The target is an OmpA-like domain-containing protein from Candidatus Thiomargarita nelsonii.

Target sequence: MALTLQPGTERQLEALVAVLINLPNLTVEIHGHTDIQPFAGFSLVESKKRNKILSDKRAATVADALNSRGIDKTRLKIYGHGQEQPLIPVNSPDAWAKNRRVEIKVK

Starting nanobody, numbered sequentially along the chain: QVQLVESGGGLVQPGGRLRLSCAASGFKSKNYIMQWYRQSPGTERELVAAIIIDNGLADYGDSVKGRFTISRDNAKTTVYLEMNSLKPEDTATYYCSAEYLLEDYWGRGTQVTVSS

The predicted pose of the binder on its target:
């Protein structure tokens, strides 16, 4: 089962927690991603490095939110992909918006 | 829920210094990055500095490197921007900003004016 997290809605997380409580053998993979836009005022190399860190932090905040709602951290795997796995590999504002994402995979 | 409140702006002479503060509340994780942006009328918003809240690692835009320092308090709920050697070009509204659960949060901004 896969889910792309919508911005700013805790209701998706609450629904996921309900499923995970009822199915205790499932694990959750949390995949953070960024677009390829450079950070303004930073080099392209620095921007790529910063995007890796950003993607790690995106995934980690989701993991913390699930953990605070009762899901054991041993069930949560965090993966930060930076800009390296675009959903849509083109340079356009629409593609960038879709590439900035967290994907949740329940296994 | 998430709220960011800037303070510390004001009028200062060239060569002067100011310290901006950003009080953050409603984050239920320390796994976020706080950023300072600035914007003057008619210009694009510019990233000034960023700090990883958890470990304090900071980075700076080229225009402020060596003059500005970003830091946070021991409780990791307030972020500071220490601005030294201020120039008229630093005149702008300064905003703190962070992303939390894929949503961008912004303070209302604090004005910094550098004028002789």
């Amino acid at each position: 089962m896969a889910l792309t997290l919508q911005p700013g809605t805790e209701r998706q997380l609450e629904a996921l927690v309900a499923v995970l409580i009822n199915l205790p053998n499932l694990t959750v993979e949390i995949h953070g991603h960024t677009d390829i836009q450079p950070f303004a005022g930073f080099s392209l190399v620095e921007s790529k490095k910063r995007n890796k860190i950003l993607s790690d932090k995106r995934a980690a905040t989701v993991a913390d939110a699930l953990n605070s709602r009762g899901i054991d951290k041993t069930r949560l795997k965090i993966y930060g992909h930076g800009q390296e796995q675009p959903l849509i590999p083109v340079n356009s504002p629409d593609a960038w918006a879709k590439n900035r994402r967290v994907e949740i995979k329940v296994k | 829920q998430v709220q960011l409140v800037e303070s510390g702006g004001g009028l200062v002479q060239p060569g002067g210094r100011l310290r901006l503060s950003c009080a953050a509340s409603g984050f239920k994780s320390k796994n976020y990055i706080m950023q300072w942006y600035r914007q003057s009328p008619g210009t694009e918003r510019e990233l000034v500095a960023a700090i990883i809240i958890d470990n304090g690692l900071a980075d700076y835009g080229d225009s402020v490197k060596g003059r500005f320092t970003i830091s946070r308090d021991n409780a990791k709920t307030t972020v500071y921007l220490e601005m030294n050697s201020l120039k008229p070009e630093d005149t702008a509204t300064y905003y703190c900003s962070a992303e939390y659960l894929l949503e961008d949060y912004w303070g209302r901004g604090t004005q910094v004016t550098v004028s002789s």

Every structure and every change in binding described here comes from computation, not experiment.

Problem: How does the binder fare with D54S+E103R, in CDR2 and CDR3?

Solution: It ranks far worse, and no reliable pose is found. Before the change, binder D54 grazes target K57 and binder E103 rests on target G8. These light contacts do not explain the loss, and neither mutation can be blamed alone. The starting design remains the running best.

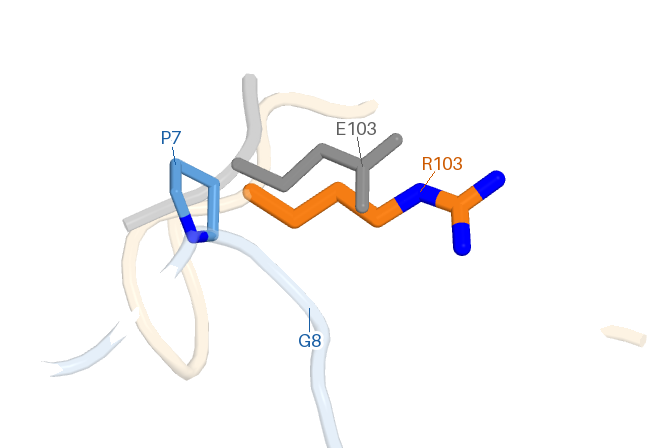
E103R near target P7 and G8, with the old side chain gray, the new one orange and target residues blue. Each close-up shows one of several predicted models, with close polar atoms joined by dashes; only those that persist from model to model count as bonds in the text.

Problem: What does Q35W do in CDR1?

Solution: The ranking is about the same. The large indole lies against target F39, which glutamine only brushed, but binder N31 loses its hydrogen bond to target K57 and binder L47 leaves target F42. Gains and losses may cancel, and Q35 stays.

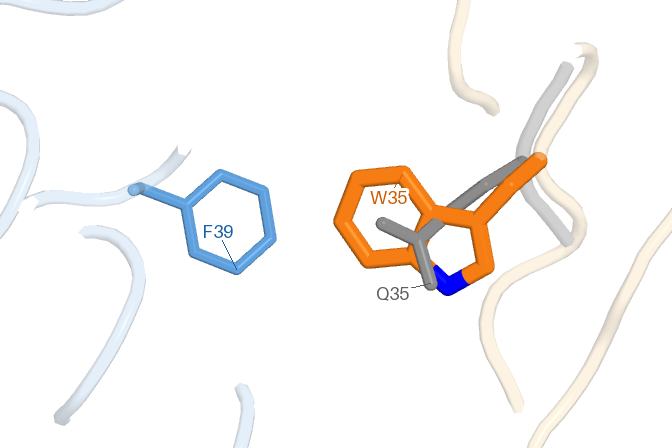
Q35W with target F39.

Problem: What follows from removing a methyl group in CDR2, with A50G?

Solution: This mutant ranks better and becomes the running best. The alanine has no lasting target contact, and the glycine only skims target R50. Nearby, however, binder Q35 gains a hydrogen bond to that arginine, and binder D59 is no longer close to the like charge of target E46. The extra room probably lets these polar groups settle more favorably.

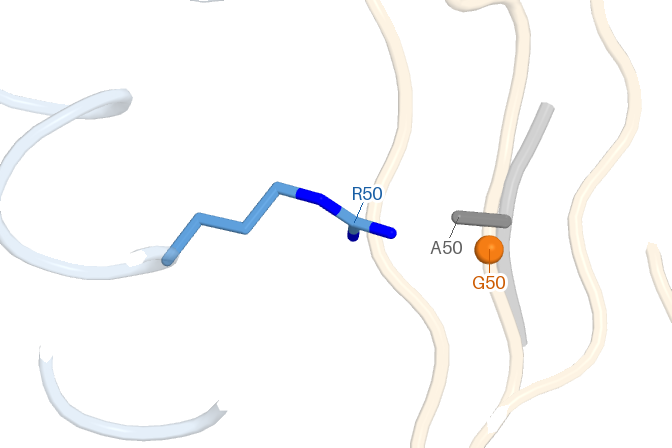
A50G with target R50.

Problem: With G50 in place, how does N55E in CDR2 compare?

Solution: It ranks far worse. Neither side chain keeps a contact with the target, and elsewhere binder I52 and D59 gain packing on target K57 and R50, respectively. The contacts leave the drop unexplained.

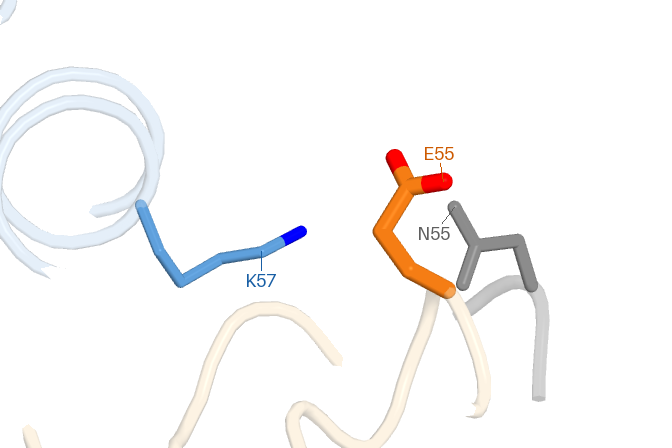
N55E with target K57.

Problem: Where does the CDR2 pair G50Q+D59L land?

Solution: The pair ranks worse. Binder Q50 hydrogen-bonds to target R50, and both new side chains lie against it. But binder D59 had a salt bridge to that arginine and touched target F42, and leucine does neither. Neutral contacts may be a poor substitute for the charge pair, although refilling position 50 could also contribute.

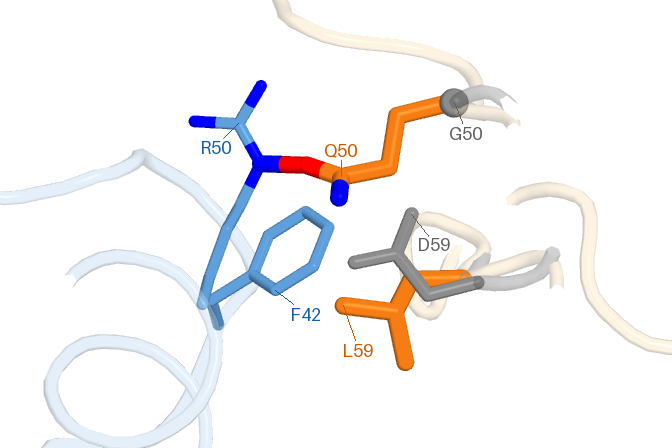
G50Q and D59L with target F42 and R50.

Problem: What happens with N31Y in CDR1?

Solution: The mutant ranks far worse. Binder N31 hydrogen-bonds to target K57, makes a backbone hydrogen bond with target T61 and rests on target D64. Tyrosine holds none of these, and the pose shifts, breaking the bond from binder Q35 to target R50. A compact amide seems to suit this polar helix surface better than a ring.

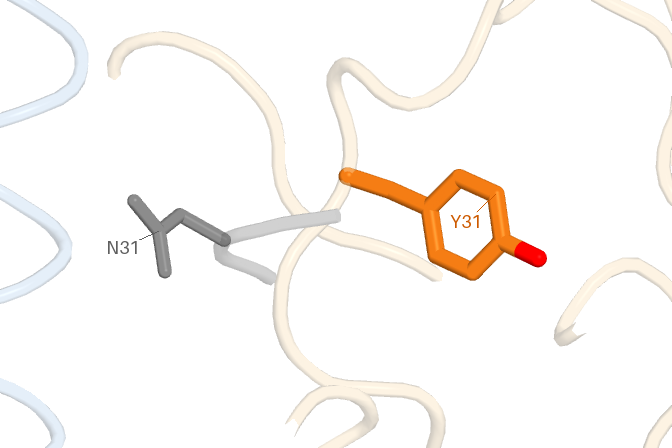
N31Y in an overlay, with no target residues drawn.

Problem: How does L101P in CDR3 perform?

Solution: It ranks far worse, with no dependable pose. Binder L101 nestles against target L13, T61 and V62 and shares a backbone hydrogen bond with target G8. Proline has less nonpolar reach, lacks a backbone NH and constrains the loop, any of which could spoil that fit.

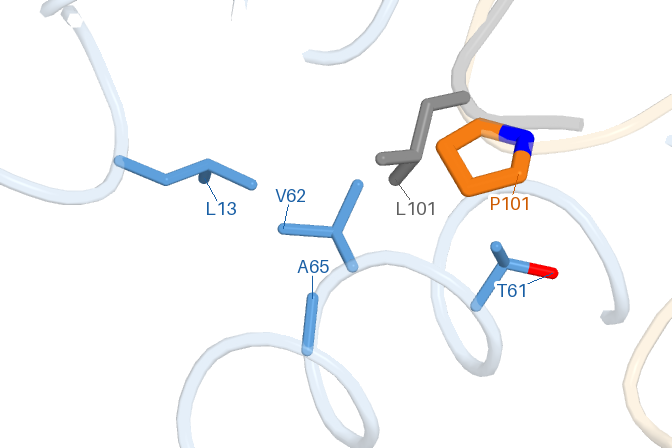
L101P overlaid on the running best's pose, with target L13, T61, V62 and A65.

Problem: What comes of S29T+N31W, both in CDR1?

Solution: Together they rank far worse. Binder S29 hydrogen-bonds to target D64, whereas threonine makes no lasting contact. Binder W31 lies on target T61 and keeps the backbone bond there, but gives up asparagine's contacts with target K57 and D64. The lost polar bonds are a likely cost, though the two mutations cannot be separated.

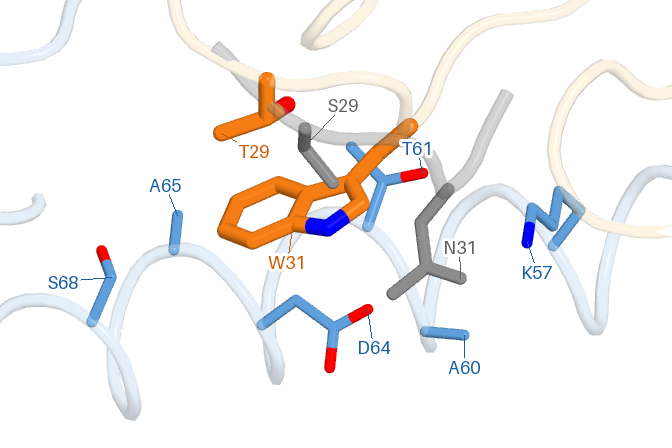
S29T and N31W with target K57, A60, T61 and D64.

Problem: How does Y32S+E99Q+L101P, spanning CDR1 and CDR3, compare?

Solution: This mutant ranks far worse and yields no trustworthy pose. Binder Y32 only grazes target K57, while binder E99 forms a salt bridge with target R58 that neutral glutamine cannot make. Since L101P is damaging by itself, we learn little about the other two.

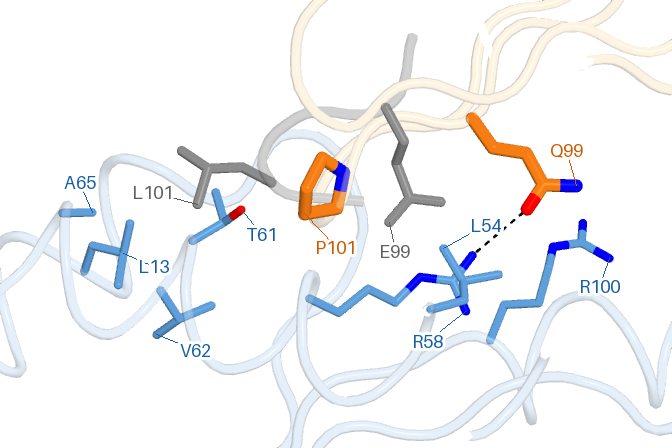
E99Q and L101P with target L13, R58, T61 and V62.

Problem: And E99Y+L101S, within CDR3?

Solution: It ranks worse. The binder adopts a different pose, with its Y99 against target M1, L3, A15, L16 and V19 and its S101 holding no steady contact. Removing both the salt bridge to target R58 and the leucine's packing plausibly leaves CDR3 unanchored at its original site.

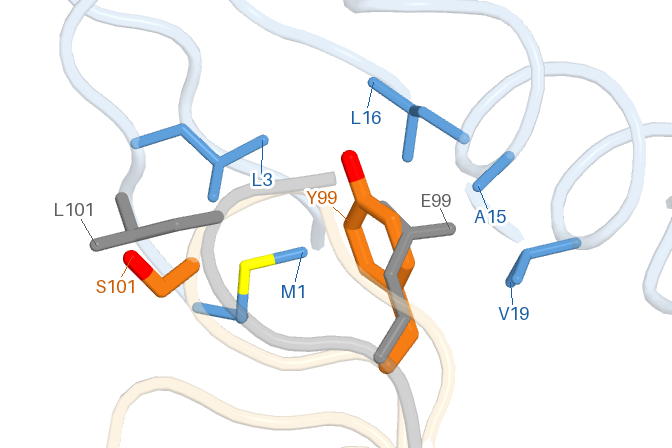
E99Y and L101S in an overlay, with target M1, L3, A15, L16 and V19.

Problem: What is the effect of Y32G+L101Y, in CDR1 and CDR3?

Solution: The result ranks far worse, without a reliable pose. Tyrosine may fit poorly where binder L101 meets target L13, T61 and V62. Glycine at binder position 32 may also loosen CDR1, so the cause is unresolved.

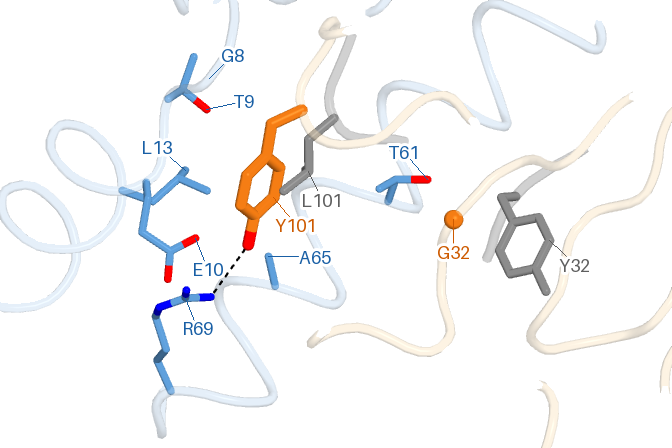
Y32G and L101Y with target G8, L13, T61 and A65.

Problem: How do the same two loops respond to Y32T+Y100F?

Solution: The mutant ranks far worse, and no convincing pose emerges. Binder Y32 brushes target K57, and binder Y100 rests on target T61. Such modest contacts do not account for the drop; one or both tyrosines may help shape the loops.

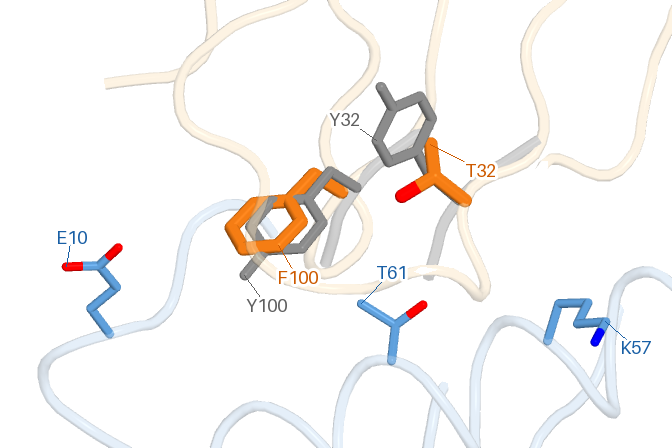
Y32T and Y100F with target E10, K57 and T61.

Problem: Where does I33V+Q35E+L57R, across CDR1 and CDR2, fall?

Solution: It ranks better, and all three mutations enter the running best. At binder position 35, the hydrogen bond to target R50 becomes a salt bridge. Binder V33 keeps isoleucine's contact with target L54 but lets go of target K57, and binder position 57 has no steady contact before or after. Binder L102 also gains packing on target T9. The new charge pair is an appealing explanation, but it is not tested alone.

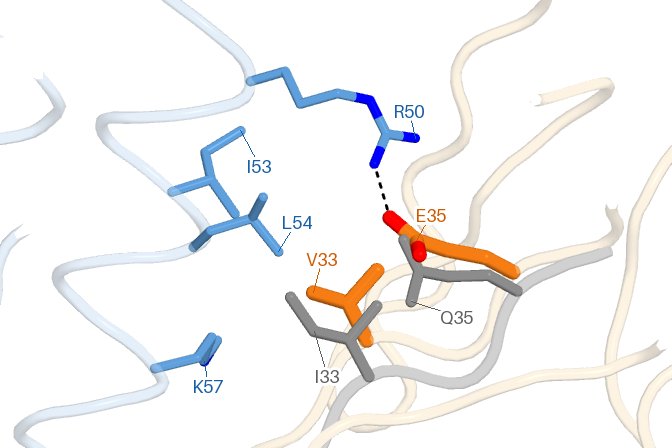
I33V and Q35E with target R50, I53, L54 and K57.

Problem: What does D54G in CDR2 do to this new running best?

Solution: It ranks worse. Neither residue holds a target contact, and the only gain is binder E103 settling on target G8, so the contacts offer no explanation. Glycine may make the loop too flexible, or the negative charge may help near a basic helix.

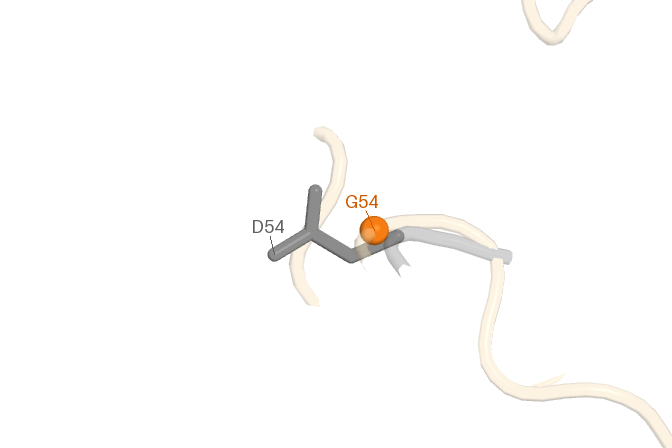
D54G, with no target residues drawn.

Problem: How does N31L+D59T, in CDR1 and CDR2, turn out?

Solution: This pair ranks far worse. Binder L31 lies on target A60 and D64 and has a backbone bond with target T61, but lacks asparagine's hydrogen bond to D64. Binder T59 loses the salt bridge to target R50 and hardly reaches target F42. The added packing apparently cannot repay the polar losses.

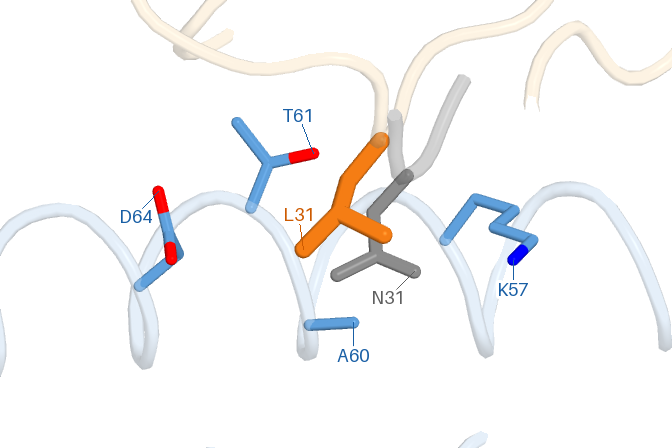
N31L with target K57, A60, T61 and D64.

Problem: What about D59G+L101N+L102V, in CDR2 and CDR3?

Solution: It ranks far worse, with no credible pose. The mutations remove binder D59's salt bridge to target R50, put a polar group where binder L101 meets target T61 and V62, and shorten binder L102, which lies among target L5, Q6, T9, R58, R101 and V102. Any of these could be costly.

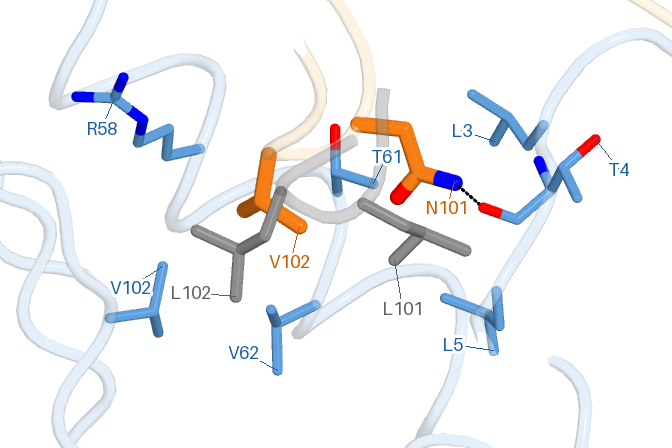
L101N and L102V with target L5, R58, T61, V62 and V102.

Problem: How does N31Y+L102Q, in CDR1 and CDR3, compare?

Solution: The combination ranks far worse. Binder Y31 lies on target A60 and D64 but loses the hydrogen bond to D64. Binder Q102 bonds to the backbone of target L5 and V102, trading away some of leucine's packing. N31Y has already done harm alone, so the glutamine's share is uncertain.

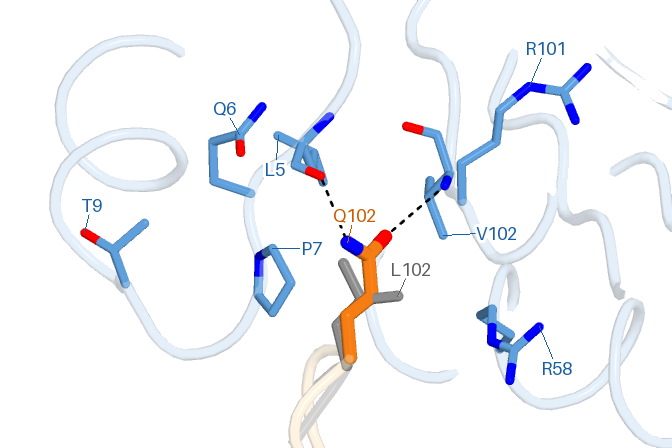
L102Q with target L5, P7, R58 and V102.

Problem: What results from I52T+E103R, in CDR2 and CDR3?

Solution: The mutant ranks better and takes over as the running best. Binder position 52 exchanges contact with target I53 for target K57. Binder R103 stays on target P7 but loses glutamate's hydrogen bond to the backbone of target G8, and binder R57 approaches the like charge of target K49. These contacts do not clearly explain the gain. E103R also appeared in the far worse D54S mutant, so its partner mutation or background evidently matters.

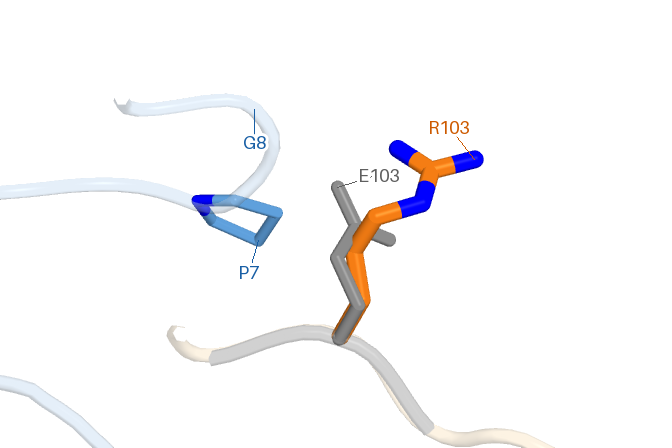
E103R with target P7 and G8.

Problem: How does E35Y+T52S+D59F, across CDR1 and CDR2, fare?

Solution: It ranks far worse. Binder E35 and D59 both form salt bridges with target R50, and both bridges disappear. Binder F59 lies against target F42 and R50, while binder Y35 and S52 only graze the target. Leaving the arginine without its acidic partners is the likeliest cost.

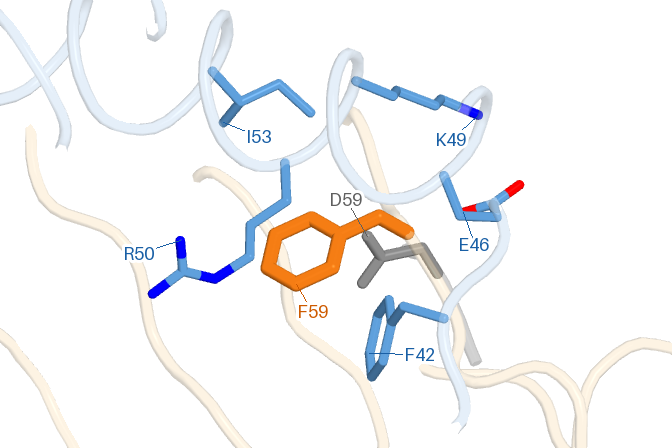
D59F with target F42, E46, K49, R50 and I53.

The overall best carries I33V+Q35E+A50G+I52T+L57R+E103R. It ranks far better than the start, and its interface is predicted with confidence.

Final sequence: QVQLVESGGGLVQPGGRLRLSCAASGFKSKNYVMEWYRQSPGTERELVAGITIDNGRADYGDSVKGRFTISRDNAKTTVYLEMNSLKPEDTATYYCSAEYLLRDYWGRGTQVTVSS

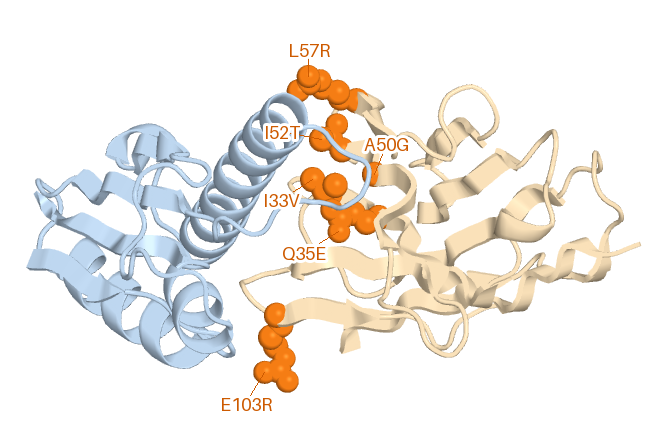
The final complex, with the target pale blue, the binder pale orange and the changed side chains as orange spheres.

The predictions favor acidic side chains facing the target's basic helix: binder E35 and D59 at target R50, binder D54 at target K57, and binder E99 at target R58. Glycine at binder position 50 seems to leave room for the pairing with R50. Target D64 is best met by the small hydrogen-bonding side chains of binder S29 and N31.

They also favor leucines in CDR3, with binder L101 on target T61 and V62 and binder L102 among target L5, P7, R58 and V102. Binder V33 on target L54 and framework L47 on target F39 and F42 add nonpolar contact, while framework K65 pairs with target E46.

The changes to avoid are bulky residues at binder position 31, proline at 101 and, on the evidence of combined mutations, other replacements of L101 or loss of the acid at 59. Binder Y32, D54 and N55 are also worth keeping, since mutants that replace them rank worse even where they make little direct contact.